# Substitutions in a helical minibinder against a bacterial putative redox protein

The binder covered a mostly helical surface of the target, a bacterial putative redox protein annotated as a regulator of disulfide bond formation. This surface combined a small nonpolar patch with several lysine and arginine side chains. The 71-residue binder faced it with the first two of its three helices.

Target sequence: MDVTVEQANDAVHFVARNSEGCEVHIDGSPKVGGTGAGMRPMELVLVSLGTCAAMDLVHILKKQRLDLQKLSFRVHGDRDPAAVPAPFTGFSLHFDLYGDLPAAKVERAVALSVEKYCSVGSMLQLSGPISHSCSIHPPAG

Starting binder sequence: QSFEEAVQELSEELIDASMRYEGYSPEYEREFDRLFDALKKADKNGSAEELLEVREEYDRLKRRIEEELKQ

A model of the two together, with the target as the first chain:
Amino acid sequence: MDVTVEQANDAVHFVARNSEGCEVHIDGSPKVGGTGAGMRPMELVLVSLGTCAAMDLVHILKKQRLDLQKLSFRVHGDRDPAAVPAPFTGFSLHFDLYGDLPAAKVERAVALSVEKYCSVGSMLQLSGPISHSCSIHPPAG
Amino acid sequence: QSFEEAVQELSEELIDASMRYEGYSPEYEREFDRLFDALKKADKNGSAEELLEVREEYDRLKRRIEEELKQ
């Protein structure tokens, strides 16, 4: 798997592209000359973790013939403020699922997605524990 | 082993197999879809006999896939 990255300004705004031309914008905070034109690198780590697990979750629920109508999620990373560099030391994911969904099956599907199938999670668990939780909401009316 | 536990065990076996062979063949995907539909029906009916039939069909599919991919 390969991506290309180009500097988009004379500072720290970067644009990454995959082989199909899909783009992601990365930029730094103002303290390092950033312009707010993109996400921080460490934010992309959290996005990667959450979306990788969420893709598996959606796939599993579809295979189980459960009607997931909407999904959103939050991803948090803990950082050691005294460390330089300051990698994440722990992660937490919270999924908000919308639909008429049986709680036990959803909770198990979340556990399988995060703990067993998530490739990004399997890498990041070496940096710290990954916890997960979910809330099930009625269908959006 | 309760009926609900047996259903969940087979469901997780099907999930794992379907993810392992994802992208190999549209025919495999159709076969797994049939098994997931049959499992949902067996669960809805509370039928241990239907559940056993799904497991037997899964065991045959798994063996066939493994033989086809060893070539």

All structures were computed, and every effect on binding was judged from a prediction of the interface, without experimental measurement. Each step altered binder residues in the baseline, meaning the best design up to that point, and was compared with it.

## Step 1: p.Gln8Met and p.Glu22Arg

In binder helix 1, Gln8 grazed target Gln64 and Arg108, while Glu22 hydrogen-bonded to target His59. Changing them to methionine and arginine, respectively, was predicted to be deleterious, and the pair was dropped. Met8 found no lasting partner. Arg22 formed a salt bridge with target Asp56 and lay against His59, and binder Glu29 paired with target Lys63. These gains did not explain the outcome, which could not be assigned to either substitution.

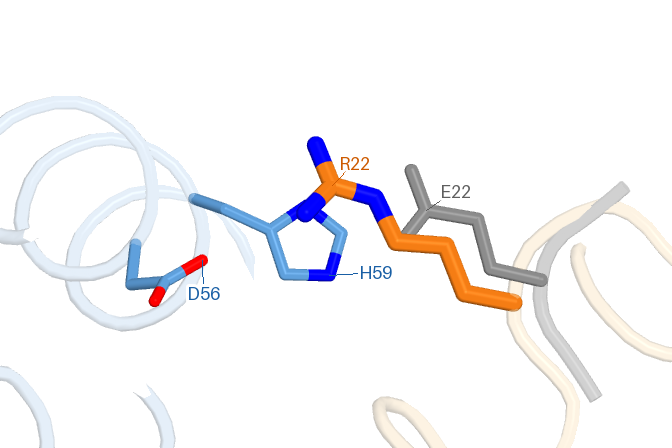
Binder p.Glu22Arg near target Asp56 and His59, with the old side chain in gray, the new one in orange and target residues in blue. The close-ups each come from a single predicted structure, whose polar contacts are dashed; some don't hold up in repeat predictions, and the text doesn't count them.

## Step 2: p.Glu12Lys

Binder Glu12, in helix 1, rested against target Arg108 and Leu112 and formed a salt bridge with the arginine. With lysine here, the modelled interaction became much weaker, and the baseline was retained. The binder could no longer be placed reliably. Reversing the charge probably turned attraction to Arg108 into repulsion.

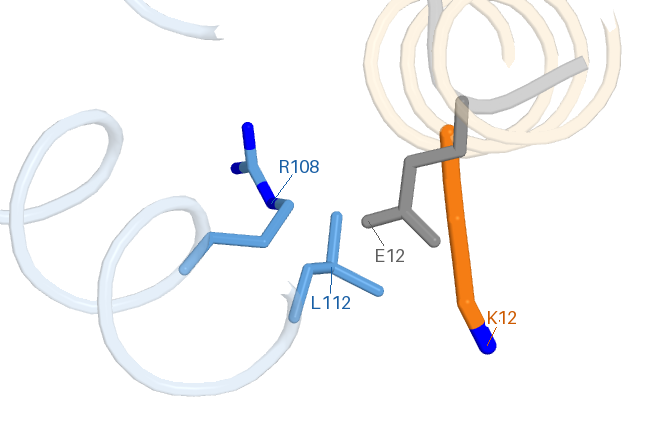
Binder p.Glu12Lys with target Arg108 and Leu112.

## Step 3: p.Ile15Met and p.Asp16Val

In helix 1, binder Ile15 nestled against target Ile60, Gln64 and Tyr117. Its neighbour Asp16 made a salt bridge with target Lys116 and a hydrogen bond to Tyr117. Introducing Met15 and Val16 together was predicted to be strongly deleterious, and neither was kept. No dependable binding arrangement emerged. Valine cannot reproduce the polar contacts of aspartate, and methionine may fit differently from a branched isoleucine, but their effects were not separated.

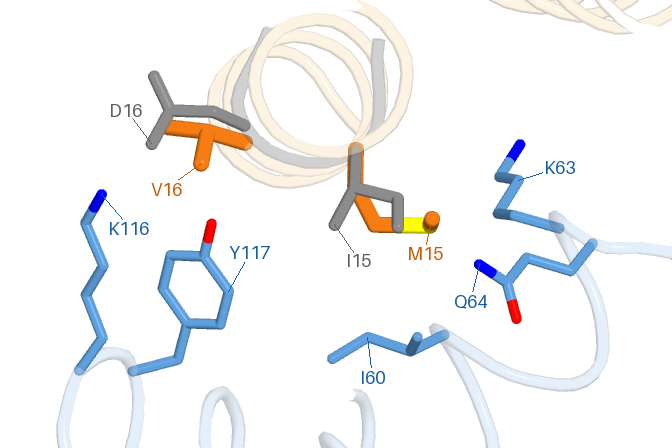
Binder p.Ile15Met and p.Asp16Val with target Ile60, Lys63, Gln64, Lys116 and Tyr117.

## Step 4: p.Asp16Trp

Binder Asp16, the partner of target Lys116 and Tyr117, was next replaced on its own by tryptophan. The modelled interaction weakened sharply, so aspartate stayed. The position of the binder was again uncertain. Tryptophan and valine differ greatly in size but both lack a carboxylate, suggesting that the acidic group mattered here.

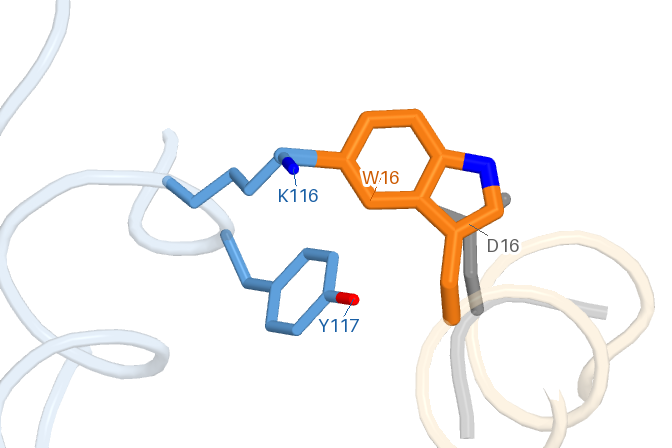
Binder p.Asp16Trp with target Lys116 and Tyr117.

## Step 5: p.Met19Phe

Binder Met19, in helix 1, lay against target Asp56, His59, Ile60 and Tyr117. Phenylalanine at this position was predicted to be beneficial and entered the baseline. It touched the same residues, and binder Ser18 gained a hydrogen bond to target His59. A broad, rigid ring plausibly filled the space among the isoleucine and aromatic side chains better than flexible methionine.

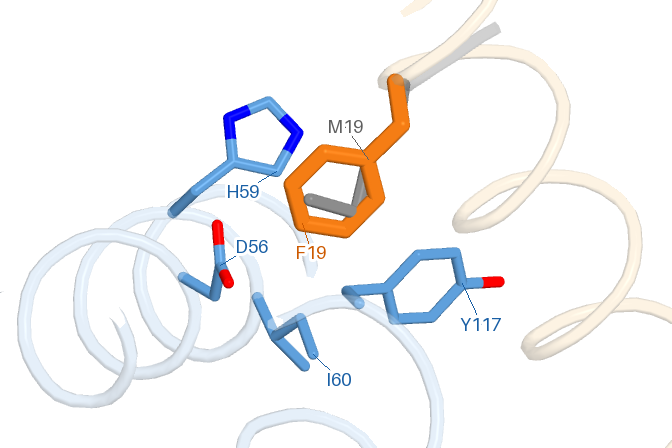
Binder p.Met19Phe with target Asp56, His59, Ile60 and Tyr117.

## Step 6: p.Lys40Ile

From helix 2, binder Lys40 lay along the target loop residue Arg65 and hydrogen-bonded to its backbone. The modelled interaction grew stronger with isoleucine, which was carried forward. Ile40 preserved the packing without the hydrogen bond. Binder Ser11 and Ile15 lost contact with target Gln64, and binder Asp43 lost its salt bridge with target Lys105. Removing a positive charge beside Arg65 may have outweighed these losses.

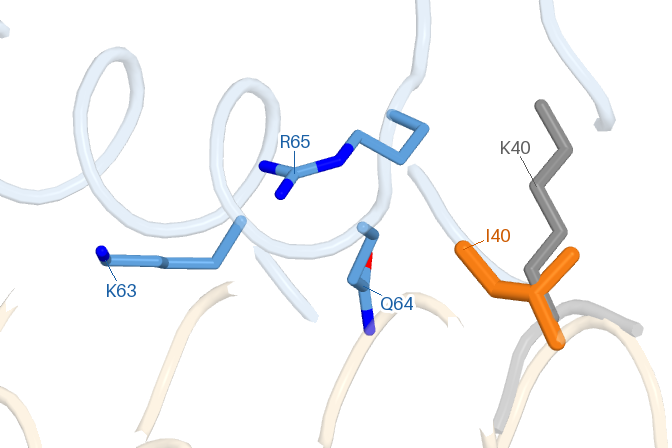
Binder p.Lys40Ile with target Lys63, Gln64 and Arg65.

## Step 7: p.Phe36Met

Binder Phe36, in helix 2, leaned on target Lys63. Its replacement by methionine was predicted to be deleterious and was not adopted. Met36 still met Lys63, whose salt bridge with binder Glu22 gave way to one with Glu29. Binder Ser11 and Ile15 regained target Gln64, but Ile15 left target Tyr117. This mixed exchange offered no clear explanation.

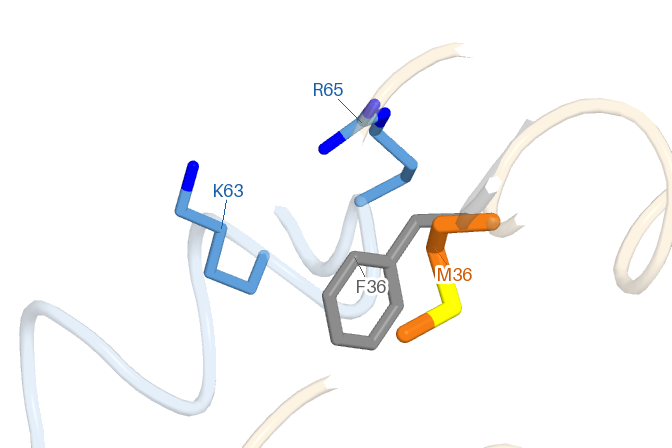
Binder p.Phe36Met with target Lys63 and Arg65.

## Step 8: p.Glu12Phe

Binder Glu12, salt-bridged to target Arg108 and touching Leu112, was changed to phenylalanine. The modelled interaction was far weaker, leaving the baseline unchanged. The ring contacted both residues but could not form the salt bridge. Despite some new packing elsewhere, binder Ser18 and Phe19 lost target His59, and binder Glu22 lost target Lys63. Nonpolar contact apparently could not replace the charge pair.

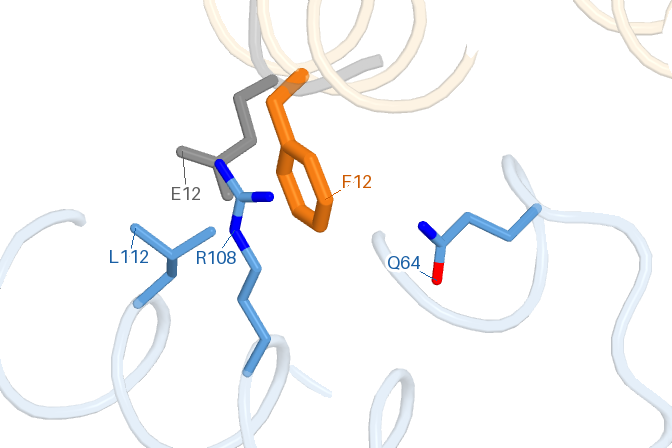
Binder p.Glu12Phe with target Gln64, Arg108 and Leu112.

## Step 9: p.Phe36Met and p.Asp43Glu

In helix 2, binder Phe36 rested on target Lys63, while Asp43 scarcely reached target Lys105. The combination of Met36 and Glu43 was predicted to be beneficial and became the baseline. Met36 remained against Lys63, and Glu43 formed a salt bridge with Lys105. As in step 7, binder Ser11 and Ile15 recovered target Gln64, and Ile15 left Tyr117.

Because Met36 alone had been unfavourable on the same baseline, the gain pointed to Glu43, whose extra methylene probably brought the carboxylate within reach of the lysine. Glu43 was not tested without Met36.

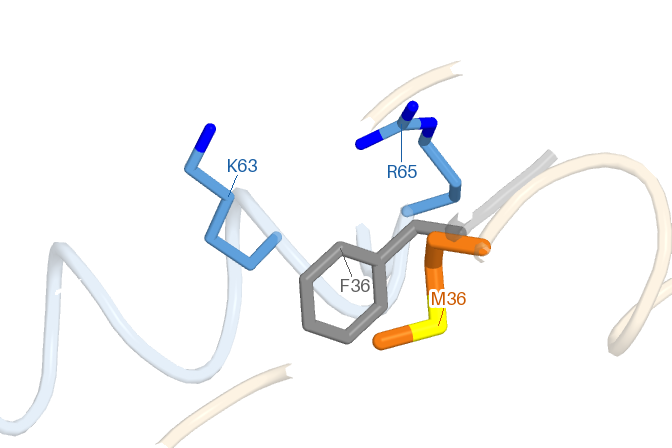
Binder p.Phe36Met with target Lys63 and Arg65.

## Step 10: p.Glu4Asp

Binder Glu4, early in helix 1, had no persistent contact with the target. Shortening it to aspartate weakened the modelled interaction, and glutamate was retained. Asp4 likewise had no partner. Binder Glu22 lost its salt bridge with target Lys63, while binder Asp33 and Met36 gained packing on target Arg65 and Gln64, respectively. Any effect was presumably indirect.

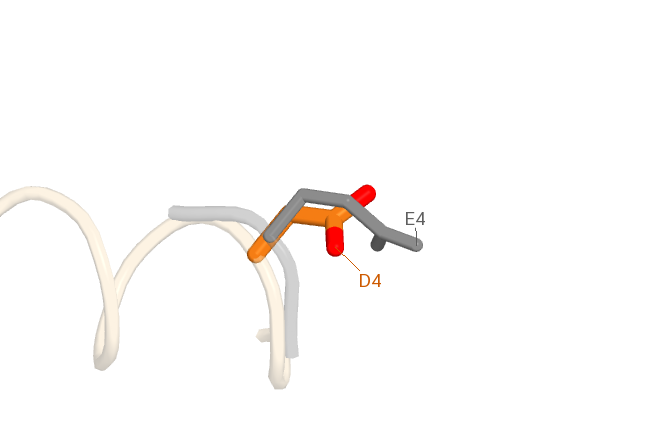
Binder p.Glu4Asp, with no target residue close enough to be drawn.

## Step 11: p.Glu12Phe

Phenylalanine was tried at binder position 12 in the updated baseline, where glutamate still contacted target Leu112 and paired with Arg108. It was predicted to be highly deleterious and was discarded. Phe12 touched target Gln64, Arg108 and Leu112, but the salt bridge was gone. The binder's Ser18 and Glu22 again lost their bonds to target His59 and Lys63, suggesting a disturbance that extended along helix 1.

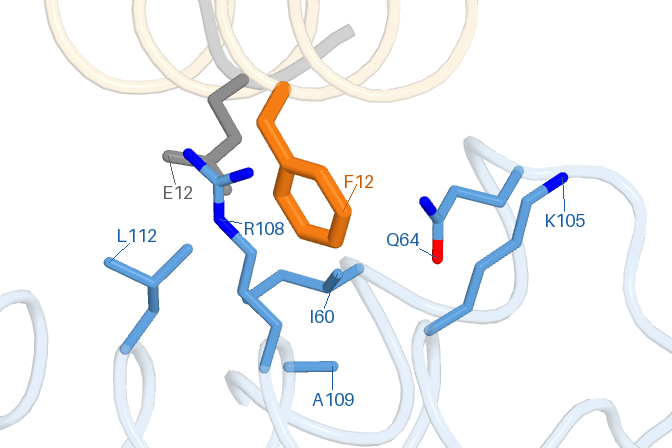
Binder p.Glu12Phe with target Ile60, Gln64, Lys105, Arg108, Ala109 and Leu112.

## Step 12: p.Glu12Asp

Binder Glu12, with its salt bridge to target Arg108 and packing against Arg108 and Leu112, was shortened to aspartate. The change was predicted to be neutral, so the baseline stood. Asp12 kept the salt bridge but gave up the packing, and binder Ile15 now touched target Leu112. Alongside the lysine and phenylalanine results, this implied that negative charge mattered more than length.

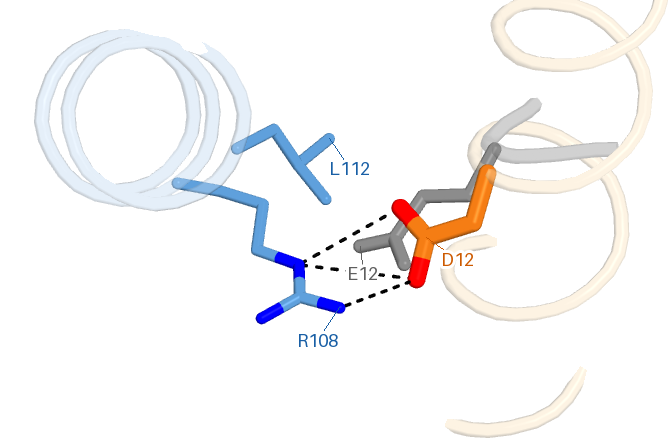
Binder p.Glu12Asp with target Arg108 and Leu112.

## Step 13: p.Lys70Gly

Binder Lys70, at the end of helix 3, made no sustained contact with the target. Glycine left the modelled interaction essentially unchanged and was not carried forward. It made no contact either. Although glycine tends to destabilise helices, it probably cost little so near the terminus.

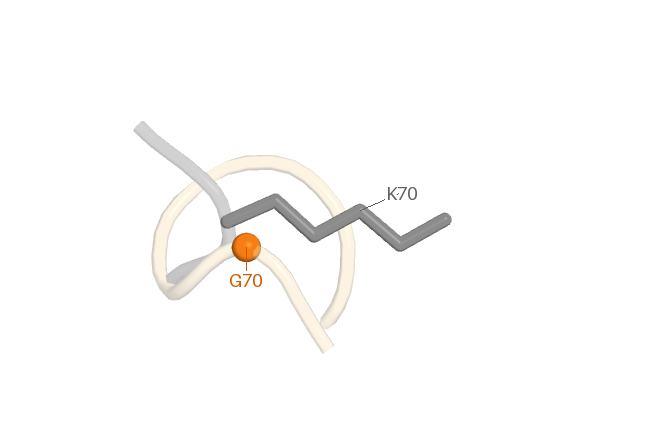
Binder p.Lys70Gly, with no target residue near enough to be shown.

## Step 14: p.Ser11Glu and p.Glu66Lys

Binder Ser11, in helix 1, hydrogen-bonded to target Gln64, whereas Glu66, in helix 3, had no stable target partner. With Glu11 and Lys66, the modelled interaction became weaker, and both were dropped. Glu11 kept the hydrogen bond, pressed against Gln64 and added a salt bridge with target Lys105. Lys66 remained out of contact. The added contacts did not account for the result, and neither substitution was examined alone.

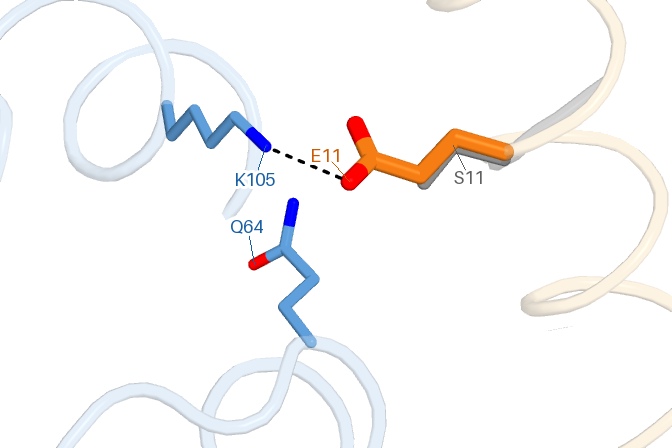
Binder p.Ser11Glu with target Gln64 and Lys105.

## Step 15: p.Glu4Asp and p.Glu12Asp

Two helix 1 glutamates were changed to aspartate: binder Glu4, which lacked a regular target contact, and Glu12, which engaged target Arg108 and Leu112. Together they were predicted to be neutral, and the baseline was kept. Asp4 stayed unengaged, Asp12 held the Arg108 salt bridge, and binder Ile15 gained target Leu112. The penalty of step 10 did not recur, suggesting that it depended on context.

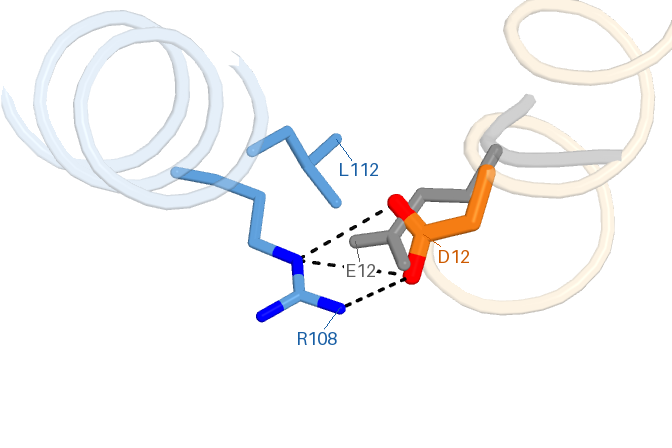
Binder p.Glu12Asp with target Arg108 and Leu112.

## Step 16: p.Gln8Tyr

Binder Gln8, in helix 1, only brushed target Arg108. Tyrosine was predicted to be strongly deleterious and was not retained. Tyr8 settled against target Lys105, and binder Ile15 regained target Tyr117. However, binder Asp16 lost its packing on Tyr117, and Ser18 and Glu22 lost their bonds to target His59 and Lys63. Accommodating the bulky ring may have shifted helix 1.

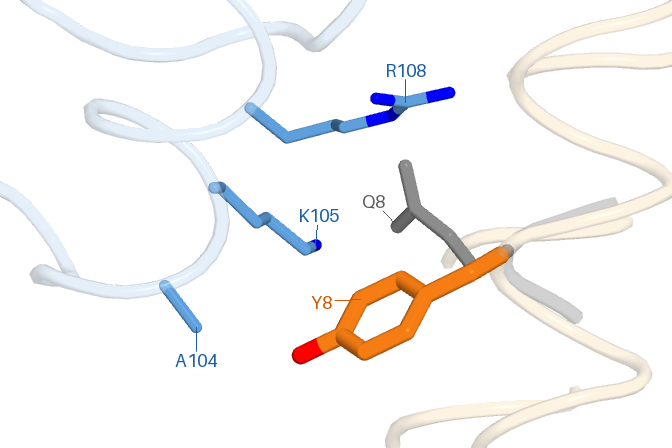
Binder p.Gln8Tyr with target Ala104, Lys105 and Arg108.

## Final design and the preferences of the target

The best design came from step 9 and carried p.Met19Phe, p.Phe36Met, p.Lys40Ile and p.Asp43Glu. Its interface was modelled with confidence, and its predicted interaction was far stronger than that of the starting binder.

Final binder sequence: QSFEEAVQELSEELIDASFRYEGYSPEYEREFDRLMDALIKAEKNGSAEELLEVREEYDRLKRRIEEELKQ

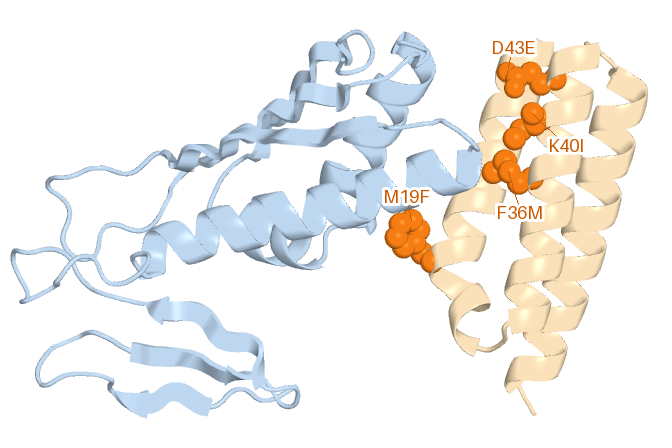
The final complex, with the target in pale blue, the binder in pale orange and side chains that differ from the start as orange spheres.

The predictions favoured a nonpolar centre surrounded by acidic side chains. At the centre, binder position 19 preferred phenylalanine to methionine against target Asp56, His59, Ile60 and Tyr117, with binder Ile15 alongside on Ile60 and Gln64. Position 40 preferred isoleucine to lysine beside target Arg65. Methionine at position 36, against target Lys63, was favoured only in company with Glu43.

Around this centre, the predictions favoured glutamate or aspartate at binder position 12 for target Arg108, aspartate at 16 for Lys116 and Tyr117, and the reach of glutamate at 43 for Lys105. Binder Glu22, Asp33 and Asp37 supplied further salt bridges to target Lys63 or Arg65, and binder Ser11 and Ser18 hydrogen-bonded to target Gln64 and His59, although none was varied alone.

The predictions most clearly disfavoured a basic or aromatic residue at binder position 12, loss of the acid at 16, and a bulky tyrosine at 8. New contacts alone were a poor guide, and the existing charge pairs at positions 12 and 16 appeared the most important to preserve.